# Editing an antibody Fv against mitochondrial glutaredoxin-related protein 5

A histidine sits among the acidic, polar and aliphatic side chains of a largely helical surface on the target, an arthropod mitochondrial glutaredoxin-related protein 5. An antibody Fv facing this surface was edited in rounds, each built on the best design so far, the current lead. All structures and outcomes here were computed, not measured, and real binding may differ.

Target: MALKSGLSMAYKSLMRPSVVSQTRLYCRPLSAVATDEMKSKIDKLVANKKVVIFMKGDPQQPRCGFSNAVVQVLRMHGVDYDAHDVLSSEELRKGIKEYTSWPTIPQVFMNGEFVGGCDILLEKHQNGELIDELQKIGIKSALLESELSKDSTDK

Starting Fv: VH: EVQLVQSGAEVKKPGESLKISCKGSGYDFLSYQVAWVRQMPGKGLEWMGMITPLFNDIRYSPSFQGQVTISADKSITTAYLQWSSLKASDTAMYYCARVNGILRRGFDYWGQGTLVTVSS VL: DIVMTQTPLSSPVTLGQPASISCRSSQSLVRRGGHIILSWLQQRPGQPPRLLIYKASNRFSGVPDRFSGSGAGTDFTLKISRVEAEDVGVYYCMQALQTPHTFGGGTKVEIK

Folding the sequences together gives this model.
């Protein structure tokens, strides 16, 4: 099961038996509504800022090296972003992985769109694409500004 | 001011080990990669490889894979190039350079070079 | 690997006259987004290389405006409008589009 938003469909009920007749017993509409509420919550979170990340820990105390690397890249560019610690809520941790269909943390969003995890952000940073993508969403990279300022004063 | 300062010239015998250094300063060391470039006497420039210190990712030129070891120490903003057993054919000038893919500059700042002479 | 071929190997020039150096890559140096990942380096006698031009045509900080770069795709040119004595040295093109990063063979500029 893969897929997209259809994770629950993949389980179809191994069970055996009564699973079929009472699939609804543990997947009641309220459950589905709670899942829909998590998706709606994440929609709002990723729309709240131009850059939003989901990470382990917080930007002052990242709890894994991959989350730390994303924080450092965003710091280097001077990006204003919202960060959400998935370790504070297992429901959020599961929800964001389902939302993006991406199995790992951290996860990076720009203008509400999922960009990728740590390795994709680092690659974009190192090849200059991140500056371009930040500019497309109205963010001028502090790293670019610093290098341009050095060029001016060196003259 | 961005600077890359390399360790001093070396005179070695074949079979000896050697580790040379390249200390970066005046910039955020973790934002960029460091490359090593060989220039044999009277010859052109050869890319040996590079390191991304932020997550210790190392890429070697196929010609140098297995011949040298590239490493870095983030706490002292220093990159290294190392041989376990030098050969006379390793006699060359070795440069480090900051790789600036961020601004698409290629190698925008260079160290002063380390001359390595390997002779019996 | 991307092969970088420079011509000429040597360019003797009278002071104050122009010099032109060509570089050809074995494949396009254009990255997604349209940027050309081609740089020119200068190595004066006894000195390390230094960056002159990046993205094919952008002068690096402190580089005099008598240096200019042009080209697209696979063919690139470095021009020095009026050669000065301090311009003696070897000039290299290089690509940083993909690893291994590769250099041209160099062009020696010297005064007649």
């Amino acid at each position: 099961m893969a897929l997209k938003s259809g994770l629950s469909m993949a389980y179809k009920s191994l069970m055996r038996p009564s699973v079929v007749s009472q699939t609804r017993l543990y997947c009641r509409p309220l459950s589905a509504v709670a899942t829909d509420e998590m998706k709606s919550k994440i929609d709002k979170l990723v729309a709240n800022k131009k850059v939003v990340i989901f990470m382990k820990g917080d930007p002052q105390q990242p709890r894994c090296g991959f989350s730390n690397a994303v924080v450092q890249v965003l710091r280097m560019h001077g990006v204003d972003y919202d960060a959400h610690d998935v370790l504070s809520s297992e429901e959020l941790r599961k929800g964001i992985k389902e939302y993006t269909s991406w199995p790992t943390i951290p996860q990076v969003f720009m203008n509400g769109e999922f960009v990728g995890g740590c390795d994709i952000l680092l690659e974009k940073h190192q090849n200059g694409e991140l500056i371009d993508e930040l500019q497309k969403i109205g963010i001028k990279s502090a790293l670019l500004e610093s290098e341009l300022s050095k060029d001016s004063t060196d003259k | 001011e961005v600077q890359l300062v390399q360790s001093g010239a070396e005179v070695k015998k074949p079979g000896e080990s050697l580790k040379i250094s390249c200390k970066g300063s005046g910039y955020d060391f973790l934002s960029y990669q460091v490359a090593w470039v060989r220039q044999m006497p009277g010859k052109g420039l050869e890319w040996m490889g590079m390191i991304t210190p932020l997550f210790n990712d190392i890429r070697y030129s196929p010609s140098f894979q297995g011949q040298v070891t590239i490493s870095a120490d983030k706490s002292i903003t220093t990159a290294y190039l190392q041989w376990s057993s030098l050969k006379a054919s390793d006699t060359a000038m070795y440069y480090c350079a900051r790789v600036n893919g961020i601004l698409r500059r290629g190698f925008d700042y260079w160290g002063q070079g380390t001359l390595v002479t390997v002779s019996s | 690997d991307i092969v970088m071929t420079q011509t000429p190997l040597s360019s003797p020039v009278t002071l104050g006259q122009p010099a032109s150096i060509s570089c050809r890559s074995s494949q396009s140096l254009v990255r997604r987004g349209g940027h050309i990942i081609l740089s020119w380096l200068q190595q004066r006698p006894g000195q390390p290389p230094r960056l002159l031009i990046y993205k094919a045509s952008n002068r690096f900080s402190g580089v005099p405006d008598r240096f200019s770069g042009s080209g697209a795709g696979t063919d690139f040119t470095l021009k020095i409008s009026r050669v000065e004595a301090e311009d003696v040295g070897v000039y290299y093109c290089m690509q940083a589009l993909q690893t291994p990063h590769t250099f041209g063979g160099g062009t020696k500029v010297e005064i007649k």

Numbering runs sequentially along each chain, rather than by an antibody scheme. In the starting model, heavy-chain I102 lay against that histidine, target H125, while heavy-chain R98, R104 and R105 formed salt bridges with an acidic group of target residues: D132, E147 and D151.

## Round 1: heavy-chain I102Y

Heavy-chain I102Y was predicted to diminish binding. The isoleucine in CDR-H3 had nestled against target H125 and I131. The tyrosine variant could not be placed reliably, so its contacts offered no explanation. The starting design remained the current lead.

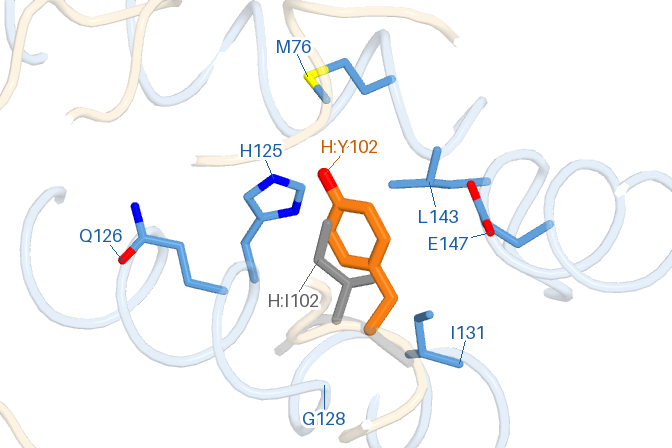
Heavy-chain I102Y, with the old side chain in gray, the new one in orange and target residues including H125 and I131 in blue. Throughout, dashed lines are the polar contacts of just the one model drawn; some don't hold up in repeat predictions, and the text doesn't count them.

## Round 2: heavy-chain T52N and light-chain R31S

Together, heavy-chain T52N and light-chain R31S left predicted binding about the same. In CDR-H2, asparagine turned a glancing contact with target Q126 into a hydrogen bond, while in CDR-L1, serine gave up the arginine's packing against target N127. Hydrogen bonds to target H125 and K150 also disappeared. Gains and losses may have cancelled, and neither edit was kept.

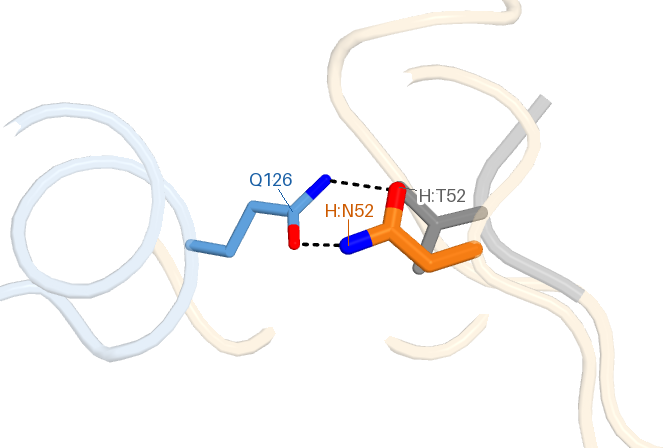
Heavy-chain T52N beside target Q126.

## Round 3: heavy-chain I102G

Heavy-chain I102G was predicted to diminish binding sharply, and was discarded. No dependable pose emerged. Glycine removes the side chain that had touched target H125 and I131 and also loosens the backbone, either of which could have contributed.

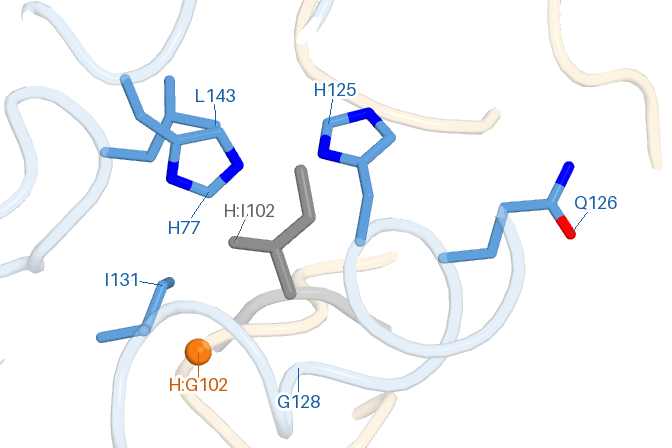
Heavy-chain I102G near target H125, I131 and L143.

## Round 4: heavy-chain I102R and light-chain S61I

Predicted binding held steady with heavy-chain I102R plus light-chain S61I. Arginine preserved the packing against target H125 and I131, reached G128 and L143, and formed a salt bridge with E147. Its long, flexible stem may have stood in for isoleucine. Meanwhile, the CDR-L2 edit removed a hydrogen bond to the backbone of target D151, and other hydrogen bonds were lost too. The pair was not adopted.

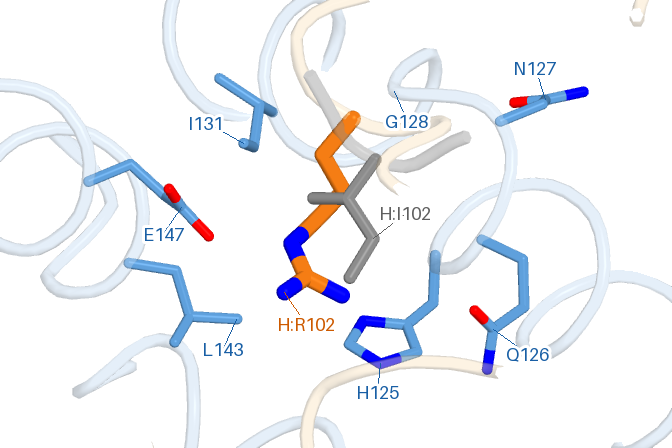
Heavy-chain I102R among target H125, G128, I131, L143 and E147.

## Round 5: heavy-chain D57F

Heavy-chain D57F was predicted to boost binding. The CDR-H2 aspartate had made no lasting contact, whereas phenylalanine lay against target L122 and Q126. The pose shifted: heavy-chain F55 reached target Q72 and V73, and heavy-chain R59 paired with target E123, although heavy-chain R98 lost its salt bridge. A nonpolar ring plausibly suited this leucine and its acidic neighbours better than another negative charge. This variant became the current lead.

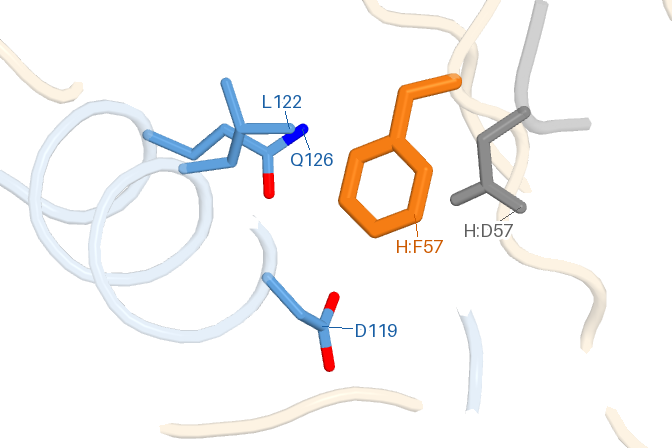
Heavy-chain D57F with target D119, L122 and Q126.

## Round 6: heavy-chain T52N

Tried alone on the current lead, heavy-chain T52N was predicted to diminish binding. Threonine now had a hydrogen bond to target Q126, and asparagine only grazed that residue and L122. The pose moved, undoing the recent gains at heavy-chain F55 and R59. Asparagine had made the hydrogen bond in round 2, so the preferred polar side chain seemed to depend on its surroundings. Threonine stayed.

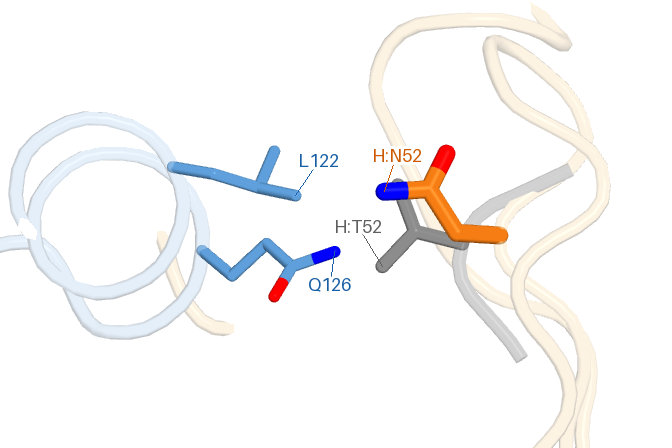
Heavy-chain T52N next to target L122 and Q126.

## Round 7: heavy-chain F55W

Enlarging a CDR-H2 ring with heavy-chain F55W diminished predicted binding. Tryptophan still covered target A69, V73 and L122, but not Q72. In the altered pose, heavy-chain F57 left target L122 and the salt bridge to target E123 broke. The extra bulk may have displaced its neighbours, and phenylalanine was retained.

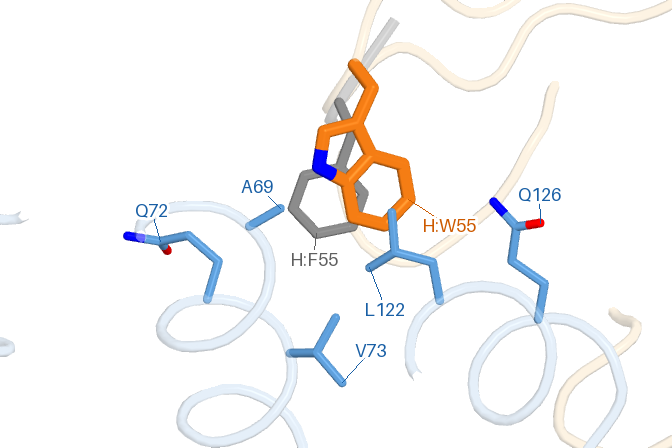
Heavy-chain F55W with target A69, Q72, V73 and L122.

## Round 8: heavy-chain R59K

Heavy-chain R59K made little difference to predicted binding. Lysine in this CDR-H2 position merely brushed target E123 and Q126, losing the arginine's salt bridge. That particular pairing therefore looked dispensable, at least while a positive charge remained nearby. The current lead was unchanged.

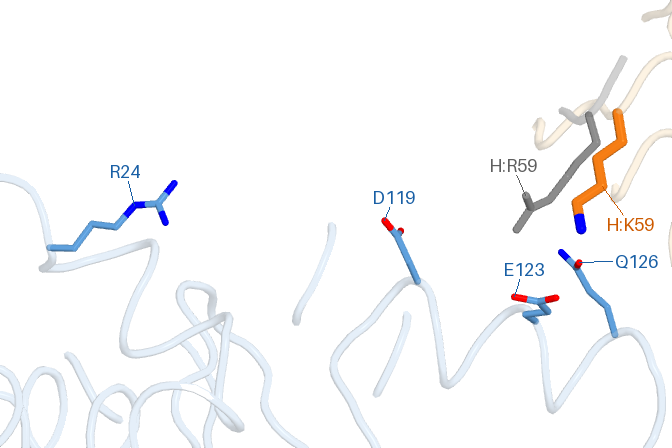
Heavy-chain R59K near target E123 and Q126.

## Round 9: light-chain R32S

Light-chain R32S was predicted to boost binding and was carried forward. This CDR-L1 arginine had paired with target E129 at the start, but in the current lead it sat near the positively charged target K136. Serine only skimmed target D132 and K136, so the benefit probably came from relieving charge repulsion.

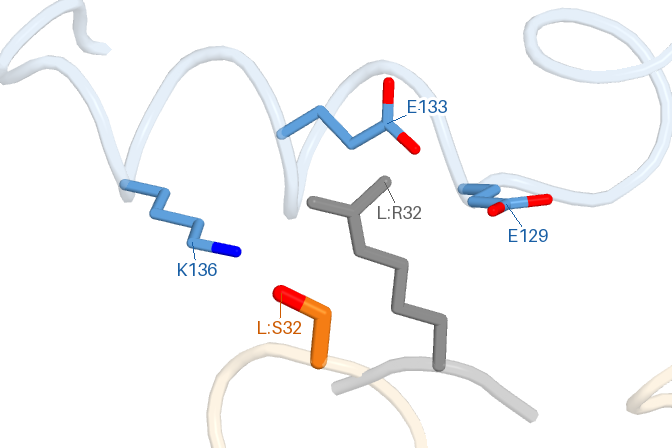
Light-chain R32S with target E129, E133 and K136.

## Round 10: heavy-chain S31W and light-chain H35N

Combining heavy-chain S31W with light-chain H35N was expected to diminish binding. Where the CDR-H1 serine had hardly reached the target, tryptophan spread over target A69, Q72, V73, M76, L122 and H125. However, the pose shifted, and heavy-chain Y32, M50 and L54 lost contacts. The light-chain position only grazed target D132 before and after. Tryptophan may have competed for the patch under heavy-chain F55, though the edits were not separated. Both were dropped.

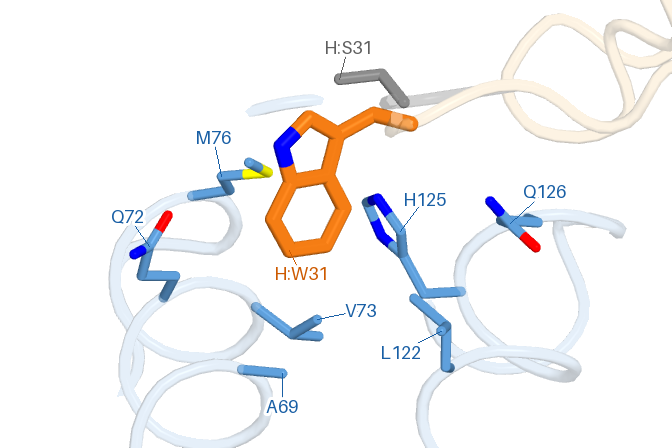
Heavy-chain S31W with target Q72, M76, L122 and H125, the old binder laid onto the new pose.

## Round 11: heavy-chain F57H and R104Y

Heavy-chain F57H and R104Y together were predicted to diminish binding. Histidine stayed against target L122 and hydrogen-bonded to Q126, but lost the phenylalanine's packing on E123 and Q126. In CDR-H3, tyrosine exchanged a salt bridge with target D132 for faint contacts. Either loss could have mattered, and neither edit was kept.

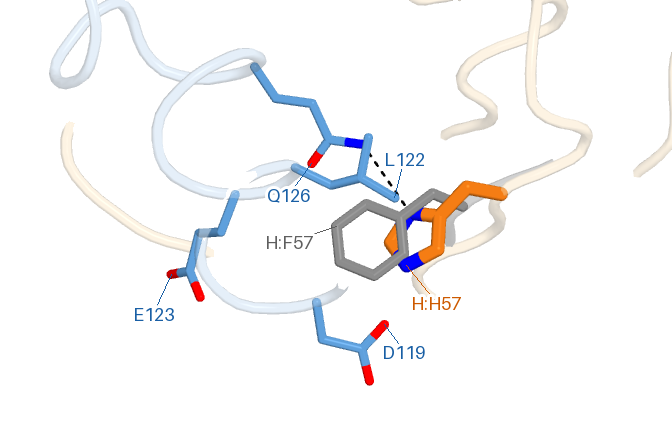
Heavy-chain F57H beside target L122, E123 and Q126.

## Round 12: heavy-chain L54Y and R105Y

Heavy-chain L54Y with R105Y boosted predicted binding. The CDR-H2 leucine had rested on target M76, while its replacement both packed against and hydrogen-bonded to target Q72. The CDR-H3 tyrosine traded a salt bridge with target D151 for packing on G128. Elsewhere, heavy-chain F55 reached target H125, heavy-chain Y32 and N100 gained hydrogen bonds, and heavy-chain R104 lost its pairing with target D132. Both edits entered the current lead, with their separate contributions unknown.

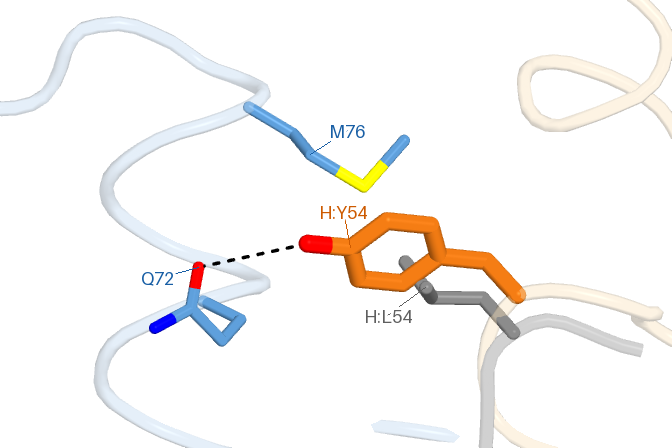
Heavy-chain L54Y with target Q72 and M76.

## Round 13: heavy-chain G101I

Heavy-chain G101I was predicted to diminish binding. The CDR-H3 glycine had formed a backbone-to-backbone hydrogen bond with target G128. Isoleucine replaced this with packing against target N127 and G128, and hydrogen bonds to target E147 and K150 vanished despite gains elsewhere. A branched, nonpolar side chain may have been a poor match for this polar spot. The edit was set aside.

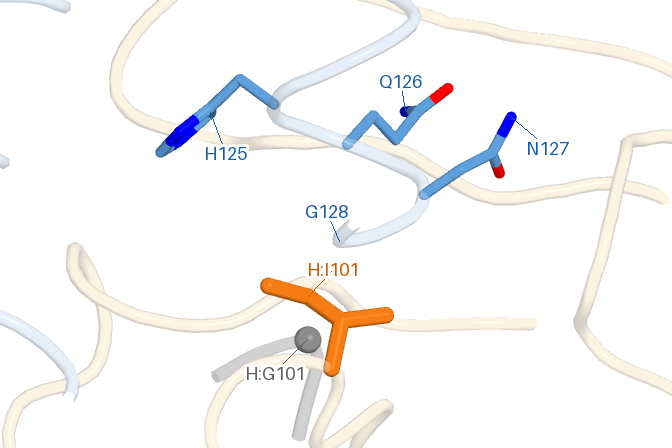
Heavy-chain I101 after the G101I edit, alongside target Q126, N127 and G128.

## Round 14: heavy-chain S31L

With heavy-chain S31L, predicted binding was essentially unchanged. Leucine settled against target M76 and L143, which serine had scarcely reached. The chemistry looked well matched, and the contacts did not explain the lack of benefit. Serine stayed.

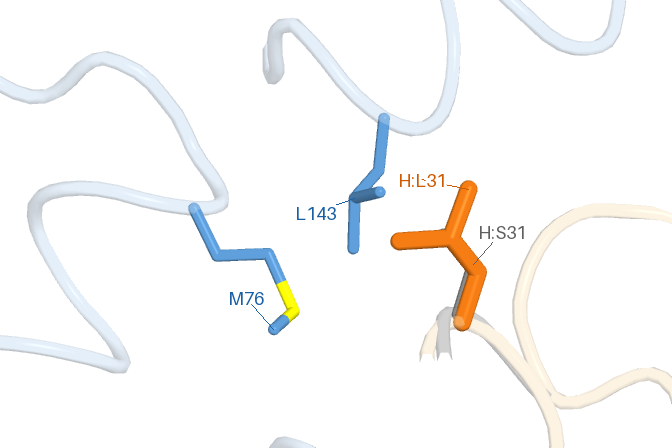
Heavy-chain S31L near target M76 and L143.

## Round 15: heavy-chain R59Y and light-chain S32T

Heavy-chain R59Y plus light-chain S32T diminished computed binding. Tyrosine gave up the salt bridge to target E123 and only brushed Q126, while heavy-chain M50, F55 and F57 each lost some packing. The light-chain edit moved a marginal contact from target K136 to D132. Since lysine had been tolerated at heavy-chain 59, lost charge or added ring bulk was a plausible cause, though threonine could not be excluded. The pair was rejected.

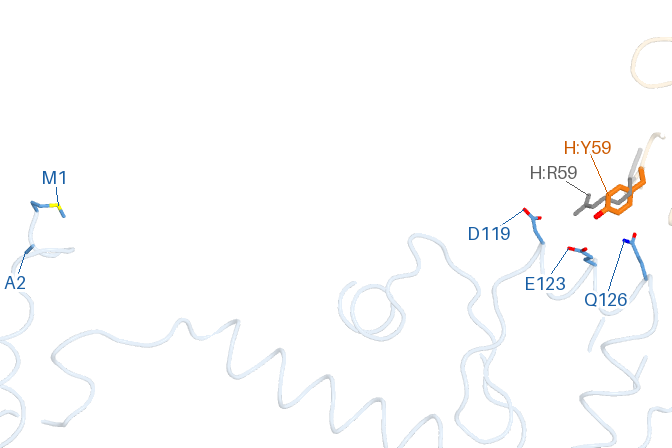
Heavy-chain R59Y with target D119, E123 and Q126.

## Round 16: heavy-chain G101S and Y105R

Heavy-chain G101S and the reversion Y105R were jointly predicted to boost binding. In place of glycine's bond to target G128, serine hydrogen-bonded to the backbone of target Q126 and leaned on N127. The restored arginine left target G128 and paired with D151 again, and heavy-chain R104 regained its salt bridge to target D132. Serine's small, polar side chain may have fitted where isoleucine had not, but neither edit was tested alone. Both joined the current lead.

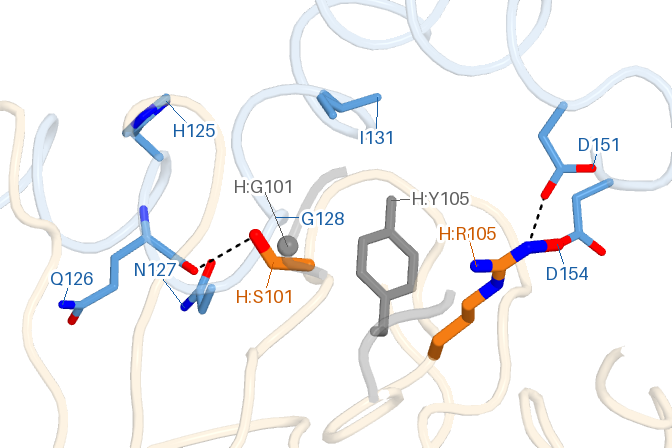
Heavy-chain G101S and Y105R with target Q126, N127, G128 and D151.

## Round 17: heavy-chain M50H

Heavy-chain M50H was predicted to diminish binding greatly. The CDR-H2 methionine had pressed against target Q126, whereas histidine found no stable contact. Heavy-chain F55 also lost target M76 and H125, and heavy-chain F57 lost target L122, suggesting that methionine helped position both rings. It was retained.

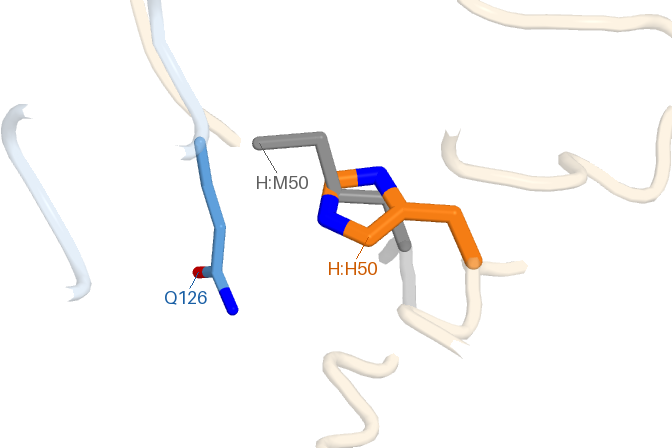
Heavy-chain M50H beside target Q126.

## The final design and what the target wants

The best design came from round 16, with predicted binding far above that of the start. It carried heavy-chain L54Y, D57F and G101S, plus light-chain R32S.

Final Fv: VH: EVQLVQSGAEVKKPGESLKISCKGSGYDFLSYQVAWVRQMPGKGLEWMGMITPYFNFIRYSPSFQGQVTISADKSITTAYLQWSSLKASDTAMYYCARVNSILRRGFDYWGQGTLVTVSS VL: DIVMTQTPLSSPVTLGQPASISCRSSQSLVRSGGHIILSWLQQRPGQPPRLLIYKASNRFSGVPDRFSGSGAGTDFTLKISRVEAEDVGVYYCMQALQTPHTFGGGTKVEIK

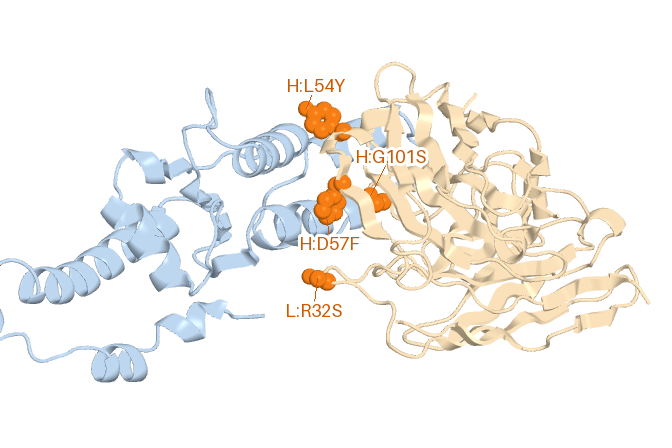
The whole final complex, with the target in pale blue, the binder in pale orange and side chains that differ from the start as orange spheres.

The predictions favored an aromatic CDR-H2. Heavy-chain F55 and F57 covered the target patch around V73, M76, L122 and H125, with heavy-chain Y54 bonded to target Q72. Target Q126 was held by packing from heavy-chain M50 and hydrogen bonds from the small, polar heavy-chain T52 and S101.

In CDR-H3, they favored a side chain with aliphatic reach at heavy-chain 102, where isoleucine met target I131, L143 and L144. Positive charges complemented the acidic surface: heavy-chain R59, R104 and R105 paired with target E123, D132 and D151, respectively, and light-chain R31 also engaged target D132. Beside target K136, a neutral serine at light-chain 32 was preferred to arginine.

The heavy-chain choices to avoid, by these predictions, were above all glycine at 102 and histidine at 50, followed by tyrosine at 102, tryptophan at 55, isoleucine at 101 and, once F57 was present, asparagine at 52. Extra contact alone did not reliably boost predicted binding, particularly when neighbouring residues lost theirs.